The target is a bacterial HIT domain-containing protein.

Target sequence: MAELPLDPRLAADCHLLGRLATTRLLLRNDQRLPWFLLVPATAAVEVCDLEPAAQQALWAQVNEVALLVRTLFPVDKLNVAAIGNVVRQLHLHVVGRRHDDYAWPGVVWGLPGAEAYPAAALARIRAAVAAHLGDRFVVAGL

Starting minibinder sequence: MKRYRYAEVGPNPEAEELAALYRKRKGRKELTEEELEEIKDIVIERIKERFEKKGYEDIELLLALIVDEPEGPLLAYIFSYRKRR

A model of the two together, with the target as the first chain:
Amino acid sequence: MAELPLDPRLAADCHLLGRLATTRLLLRNDQRLPWFLLVPATAAVEVCDLEPAAQQALWAQVNEVALLVRTLFPVDKLNVAAIGNVVRQLHLHVVGRRHDDYAWPGVVWGLPGAEAYPAAALARIRAAVAAHLGDRFVVAGL
Amino acid sequence: MKRYRYAEVGPNPEAEELAALYRKRKGRKELTEEELEEIKDIVIERIKERFEKKGYEDIELLLALIVDEPEGPLLAYIFSYRKRR
């Protein structure tokens, strides 16, 4: 089956890091917060419309990424959400929050602005993410 | 056989040497993307050869990136491999 295209807004705003099974892992291009997105390979737009086994698999992947974020970045609190008001393609956010981040204690969804990652910072994150997730992670760009 | 991953990110002396040669040859400090890719490919192959000399088998490159930084090229790479024991 042909892979569903990534929504253009996700592609424009994020870096593709790779895949866990068929789920794409993206990093929002905003170095102010470690902000990851999981995009399962599905035409479904809601988590509740996935088959139960697919829901369980997706949640396990969300948990893996949440642990990765806490391991690799300074984190006081995780925010995990499926929103989709602008981008209908199903994607789950995993965001590392700090008590001193730019939006605390508010949520980050709906706020303007982004600060792109410098190329070296992105390279370090890509290497660290791939190392943390191990053999199950298919690294993008190779 | 057990698979291992080796990951390294940071300044790389061989990349720095090659970058210096390119800069001298071209008469400029900035490297093009093509030049950085060439340097990356050369250094990655040398690293793979060293892994082979250590007896590592089934060597697979999982990630290779190079970034030109003010202090010199930063190299990030991951190999997957097997050990004979």

Every structure and every judgment of binding below comes from computation, and none from a measurement.

The first design makes the mutation L63V in the binder's second strand. The starting binder has no reliable position on the target, so L63 has no known partners. The variant is predicted to bind more weakly and is dropped. It cannot be placed reliably either, so no contacts explain the difference.

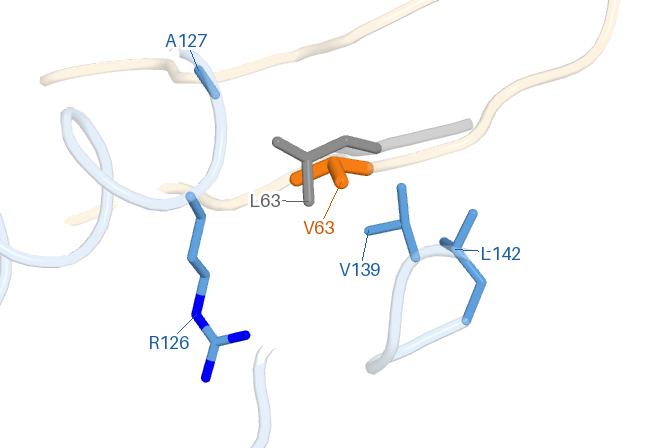
Binder mutation L63V, with the old side chain in gray, the new one in orange, and target residues R126, A127, V139 and L142 in blue. Throughout, dashed lines are the polar contacts of just the one model drawn; some don't hold up in repeat predictions, and the text doesn't count them.

Again from the start, the next design pairs E35D in the second helix with L62V in the second strand, neither position having assignable contacts. It is predicted to bind more tightly and becomes the current lead. The binder now takes a defined position, with V62 grazing target V139 and L142 and D35 making no lasting contact. Proximity makes V62 the likelier contributor, but the mutations are not tested separately.

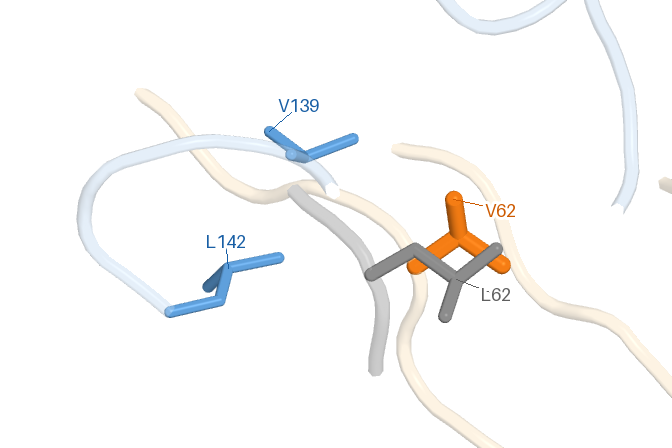
Binder mutation L62V beside target V139 and L142.

L63E and E69A come next. In the current lead, L63 rests against target A127 and V139, while the loop residue E69 lies against target A120. Predicted binding is far weaker, and both mutations are discarded. The binder no longer settles into a credible pose. Burying a charge against nonpolar side chains is a plausible cause, although shortening residue 69 may also matter.

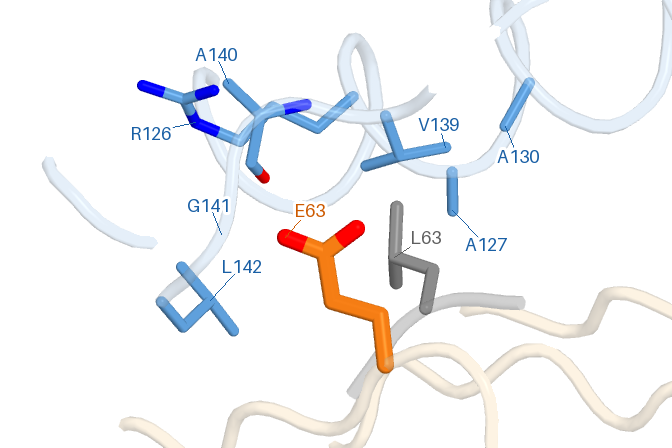
Binder mutation L63E with target residues including R126, A127, V139 and L142.

I78V removes one carbon from a third-strand side chain that touches target A127, A130 and A131. This design is predicted to bind far more tightly and takes over as the current lead. V78 keeps only the contact with A127, but binder R3 now meets target D135, and binder R5 lies against target A131 and hydrogen bonds to the backbone of target F137. The smaller side chain probably lets the sheet sit differently on the target helix, bringing the arginines within reach. A residue can thus give up contacts while the interface as a whole gains.

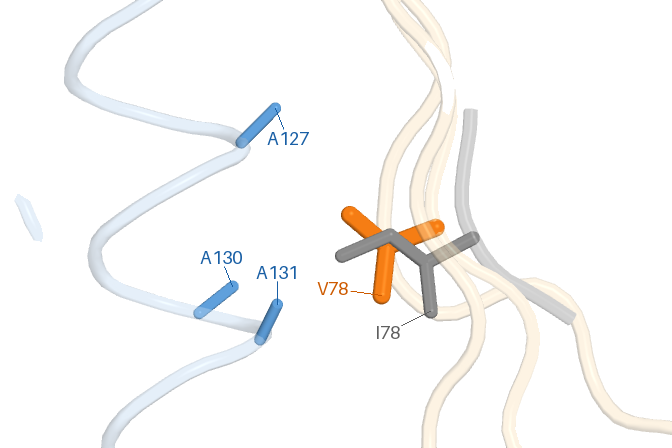
Binder mutation I78V facing target A127, A130 and A131.

Y4E in the first strand and P73V in the third change two residues with no consistent target contact. Predicted binding is about the same, so the current lead stays. Neither new residue engages the target, which likely explains why such different chemistry has so little effect.

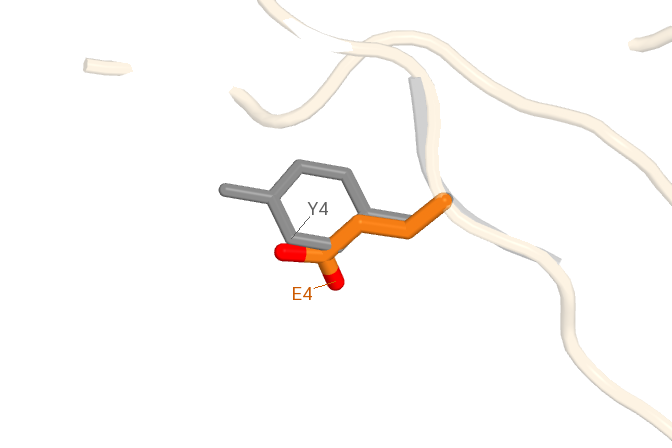
Binder mutation Y4E, with no target residue near enough to show.

E69K reverses the charge of the loop residue that leans on target A120. The result is predicted to bind much more weakly and is set aside. K69 only brushes A120. A positive charge may be unwelcome near a target helix carrying R124 and R126, though E69 shows no salt bridge to either, so this remains an inference.

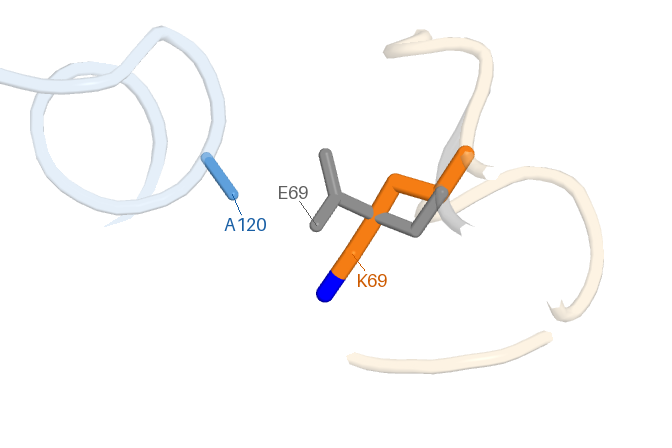
Binder mutation E69K near target A120.

Another design combines V67T and L74M. Binder V67, in the second strand, sits against target A119 and A120, while L74, in the third, lightly touches target A120, A123 and R124. The pair is predicted to bind far more weakly and is not kept. T67 retains only A119, and M74 just grazes R124. A hydroxyl may suit the alanine surface less well than valine's methyl, and flexible methionine may fit loosely, but their effects cannot be separated.

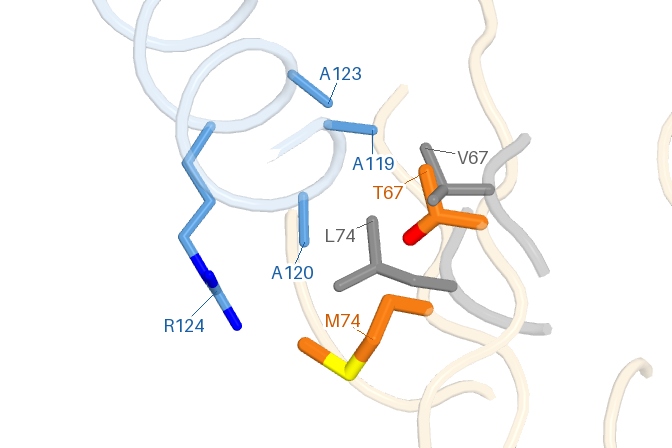
Binder mutations V67T and L74M with target A119, A120, A123 and R124.

V9R alters a first-strand residue that lies against target R124, and L65A shortens a second-strand residue that contacts target A123 and R126. Together they make predicted binding much weaker, leaving the current lead in place. No trustworthy pose remains. Repulsion between two arginines could be responsible, as could the loss of leucine's nonpolar bulk.

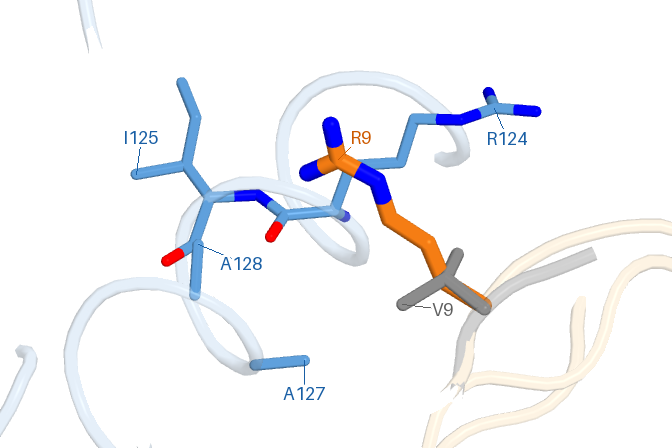
Binder mutation V9R, laid onto the earlier design's pose, with target R124, I125, A127 and A128.

L74V, on its own, shortens the leucine that skims target A120, A123 and R124. This variant is predicted to bind more weakly and is dropped. V74 makes no persistent contact, suggesting that the position needs a longer side chain to reach the helix.

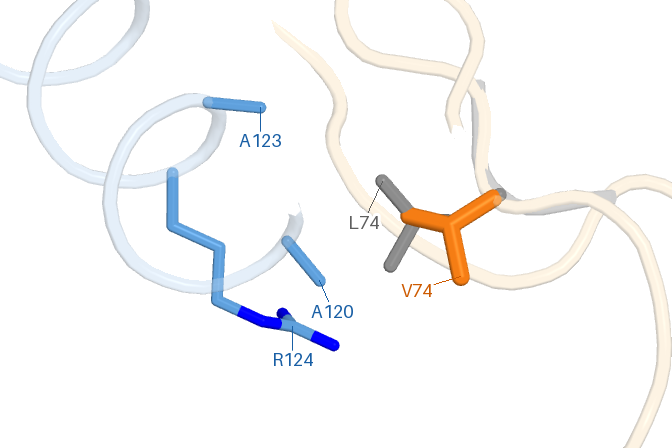
Binder mutation L74V opposite target A120, A123 and R124.

V9S puts a small polar residue in place of the valine resting on target R124. The design is predicted to bind more tightly, making it the current lead. S9 stays against R124 and adds a backbone hydrogen bond with it, while binder L74 now packs against the same arginine. Serine's smaller size may give R124 room to settle between the two binder residues.

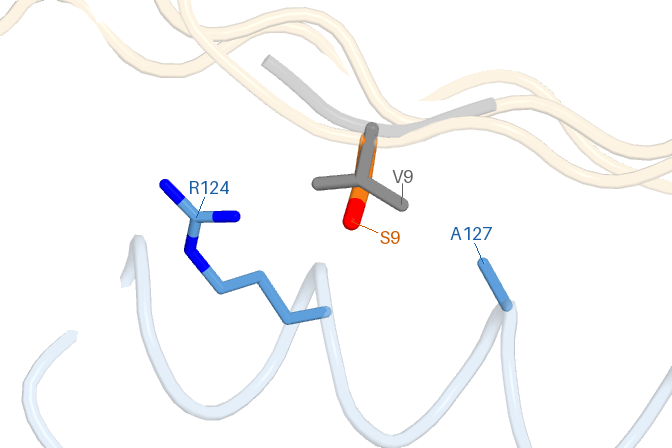
Binder mutation V9S with target R124 and A127.

The next design joins I59V, at a loop position with no regular target contact, to L74F, where leucine touches target R124. Predicted binding tightens, and both mutations enter the current lead. V59 remains uninvolved, whereas F74 spreads across target A120, A123 and R124. Binder A7 also gains contact with target A127, and the S9 side chain hydrogen bonds to target R124. A flat ring suits alanine methyl groups and the nonpolar stem of arginine, so F74 is the likelier source of the gain, although it is not tested alone.

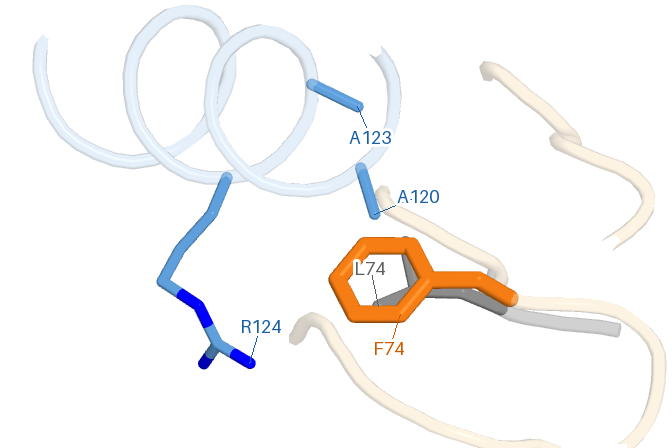
Binder mutation L74F with target A120, A123 and R124.

R3V replaces the loop arginine lying against target D135. Binding is predicted to be essentially unchanged, and R3 is retained. Valine touches D135 too, which suggests that this contact does not depend on opposite charges.

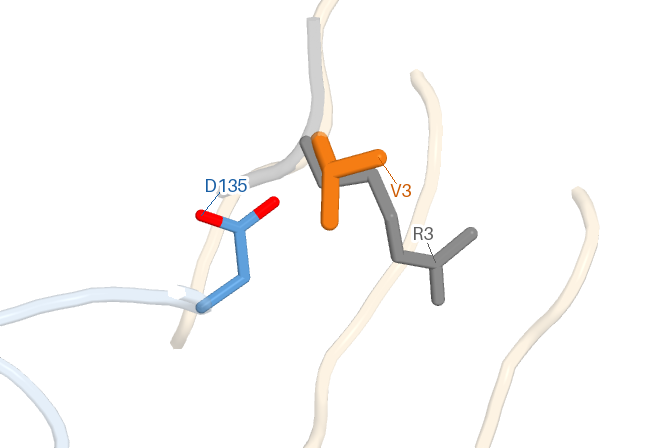
Binder mutation R3V beside target D135.

S9V and F74H change two partners of target R124: the serine that hydrogen bonds to it, and the ring that also covers target A120 and A123. This design is predicted to bind far more weakly and is rejected. V9 still touches R124 but forms no hydrogen bond, and H74 has no stable contact. Binder A7 loses target A127, while binder L63 picks up target L142. Removing the hydroxyl and installing a smaller, more polar ring may both loosen the hold around R124.

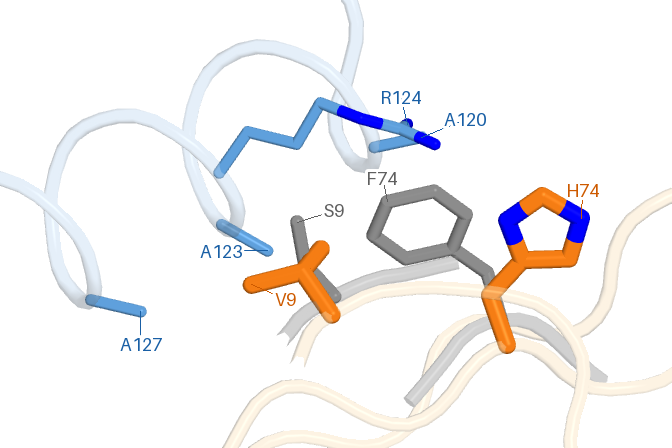
Binder mutations F74H and S9V with target A120, A123, R124 and A127.

A76V enlarges a third-strand residue that sits against target A123. Much weaker binding is predicted, so alanine stays. V76 still touches A123, but binder L65 loses its contact with target R126. The branched side chain probably acts as a wedge where the sheet and helix approach closely.

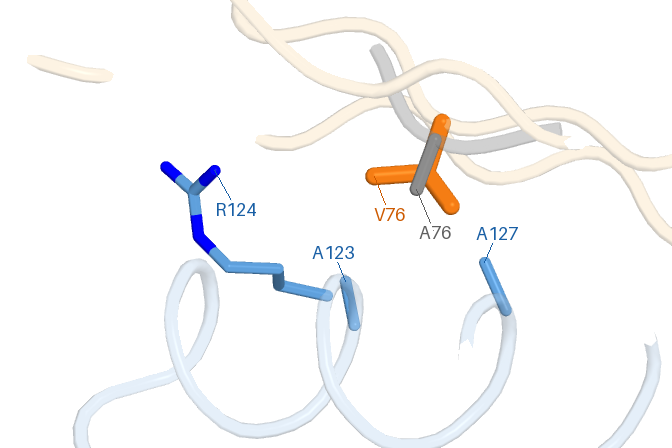
Binder mutation A76V facing target A123, R124 and A127.

R5A and A7E both fall in the first strand. Binder R5 hydrogen bonds to the backbone of target A130, G134 and F137 and lies against A131 and G134, while binder A7 touches target A127. The variant is predicted to bind far more weakly and is discarded. Neither new residue holds a contact, and the binder shifts. Its Y4 now meets target A131 and G134 and hydrogen bonds to the backbone of D135, but its S9 and A76 lose target R124 and A123, respectively. Losing arginine's hydrogen bonds, crowding a charge against an alanine, or both could explain the move.

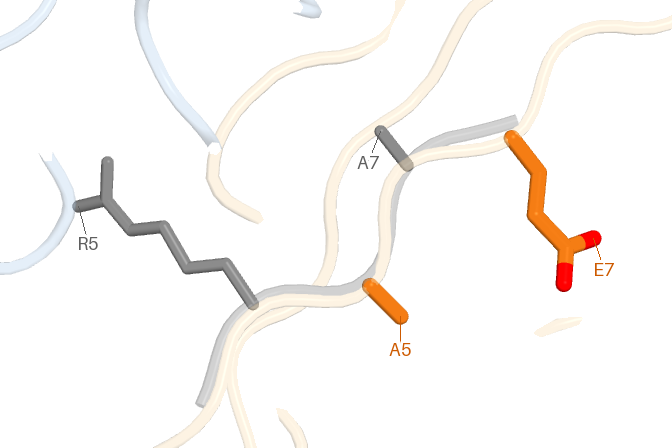
Binder mutations R5A and A7E, with the old binder laid onto the new pose and no target residue near enough to show.

R3N and A76K replace the residues touching target D135 and A123, respectively. Predicted binding weakens sharply, and neither is carried forward. The binder can no longer be placed with confidence. Since position 3 tolerates valine and position 76 does not, the long, charged lysine in a tight space is the stronger suspect.

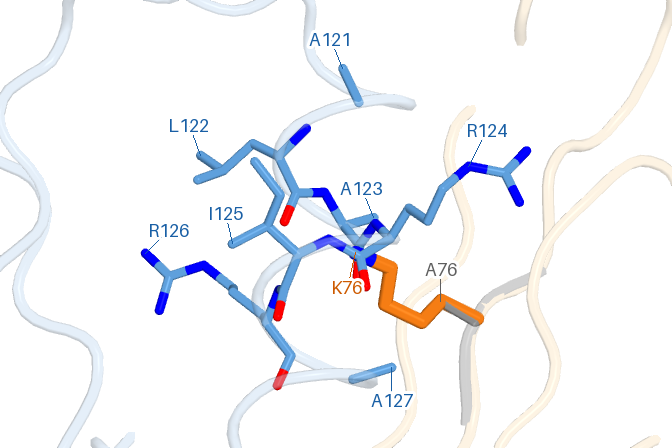
Binder mutation A76K, laid onto the earlier design's pose, with target residues A121 through A127.

R3L puts leucine in place of the arginine next to target D135. The design is predicted to bind about as tightly as the current lead, which is kept. L3 preserves the contact, again suggesting that a positive charge is dispensable here.

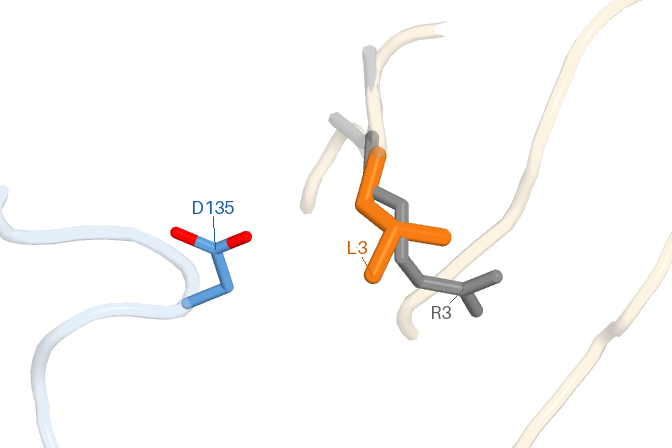
Binder mutation R3L beside target D135.

E69N shortens and neutralizes the residue on target A120, while F74W enlarges the ring covering target A120, A123 and R124. This combination is predicted to bind much more weakly and is dropped. N69 only skims A120, W74 keeps A120 alone, and binder S9 loses its hydrogen bond to target R124. Tryptophan may be too bulky to lie as phenylalanine does, but position 69 is sensitive by itself, so either mutation could be responsible.

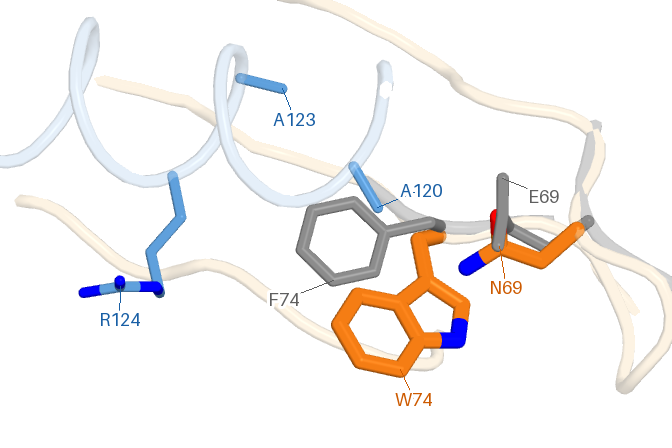
Binder mutations F74W and E69N with target A120, A123 and R124.

L63M and R82K change a leucine that contacts target R126, A127 and V139 and a loop arginine with no lasting contact. Predicted binding hardly moves, and the current lead stands. M63 touches the same residues, and K82 stays unengaged. Methionine apparently offers enough nonpolar length to substitute for leucine.

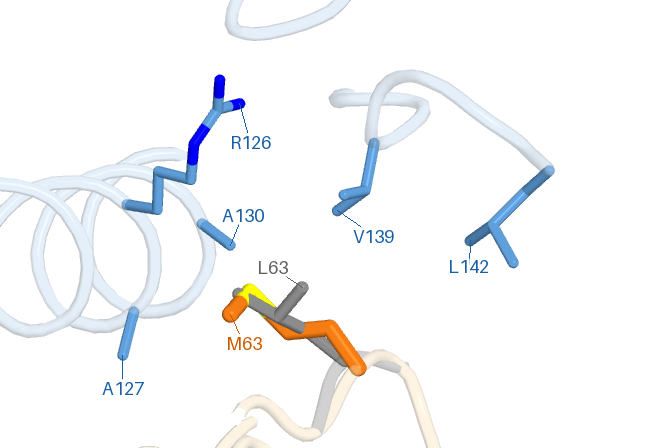
Binder mutation L63M with target R126, A127, A130, V139 and L142.

The best design overall carries V9S, E35D, I59V, L62V, L74F and I78V. It has a confidently modelled interface and is predicted to bind far more tightly than the starting binder.

Final sequence: MKRYRYAESGPNPEAEELAALYRKRKGRKELTEEDLEEIKDIVIERIKERFEKKGYEDVELVLALIVDEPEGPFLAYVFSYRKRR

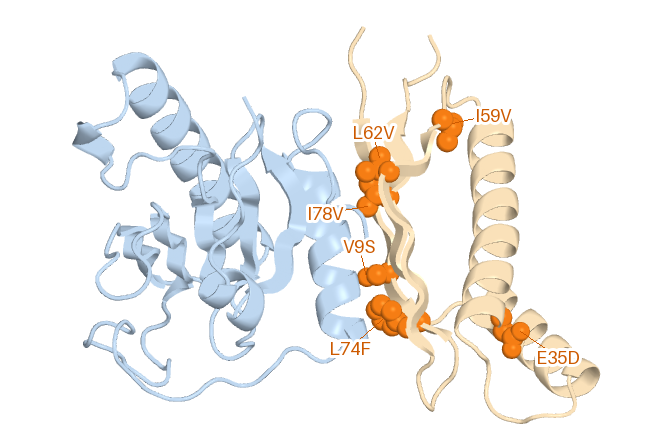
The final complex, with the target in pale blue, the binder in pale orange, and side chains that differ from the start as orange spheres.

For this target, the predictions favor a sheet that lies close against the alanine-rich helix from target A119 to A131. That calls for small side chains at binder A7, A76 and V78, with longer nonpolar ones alongside: leucine or methionine at 63, leucine at 65 and phenylalanine at 74. Binder V62 meets target V139, while binder V67 and E69 cover target A119 and A120 at the other end. The favored polar anchors are binder R5, bonding to the target backbone at A130, G134 and F137, and binder S9, bonding to target R124. Binder position 3 accepts arginine, valine or leucine.

The clearest things to avoid in the binder are extra bulk at 76, isoleucine at 78, lysine at 69 and shortening 63 or 74 to valine. Paired mutations also warn, less conclusively, against charges at 7, 9 or 63, removing R5 or L65, threonine at 67, and methionine, histidine or tryptophan at 74.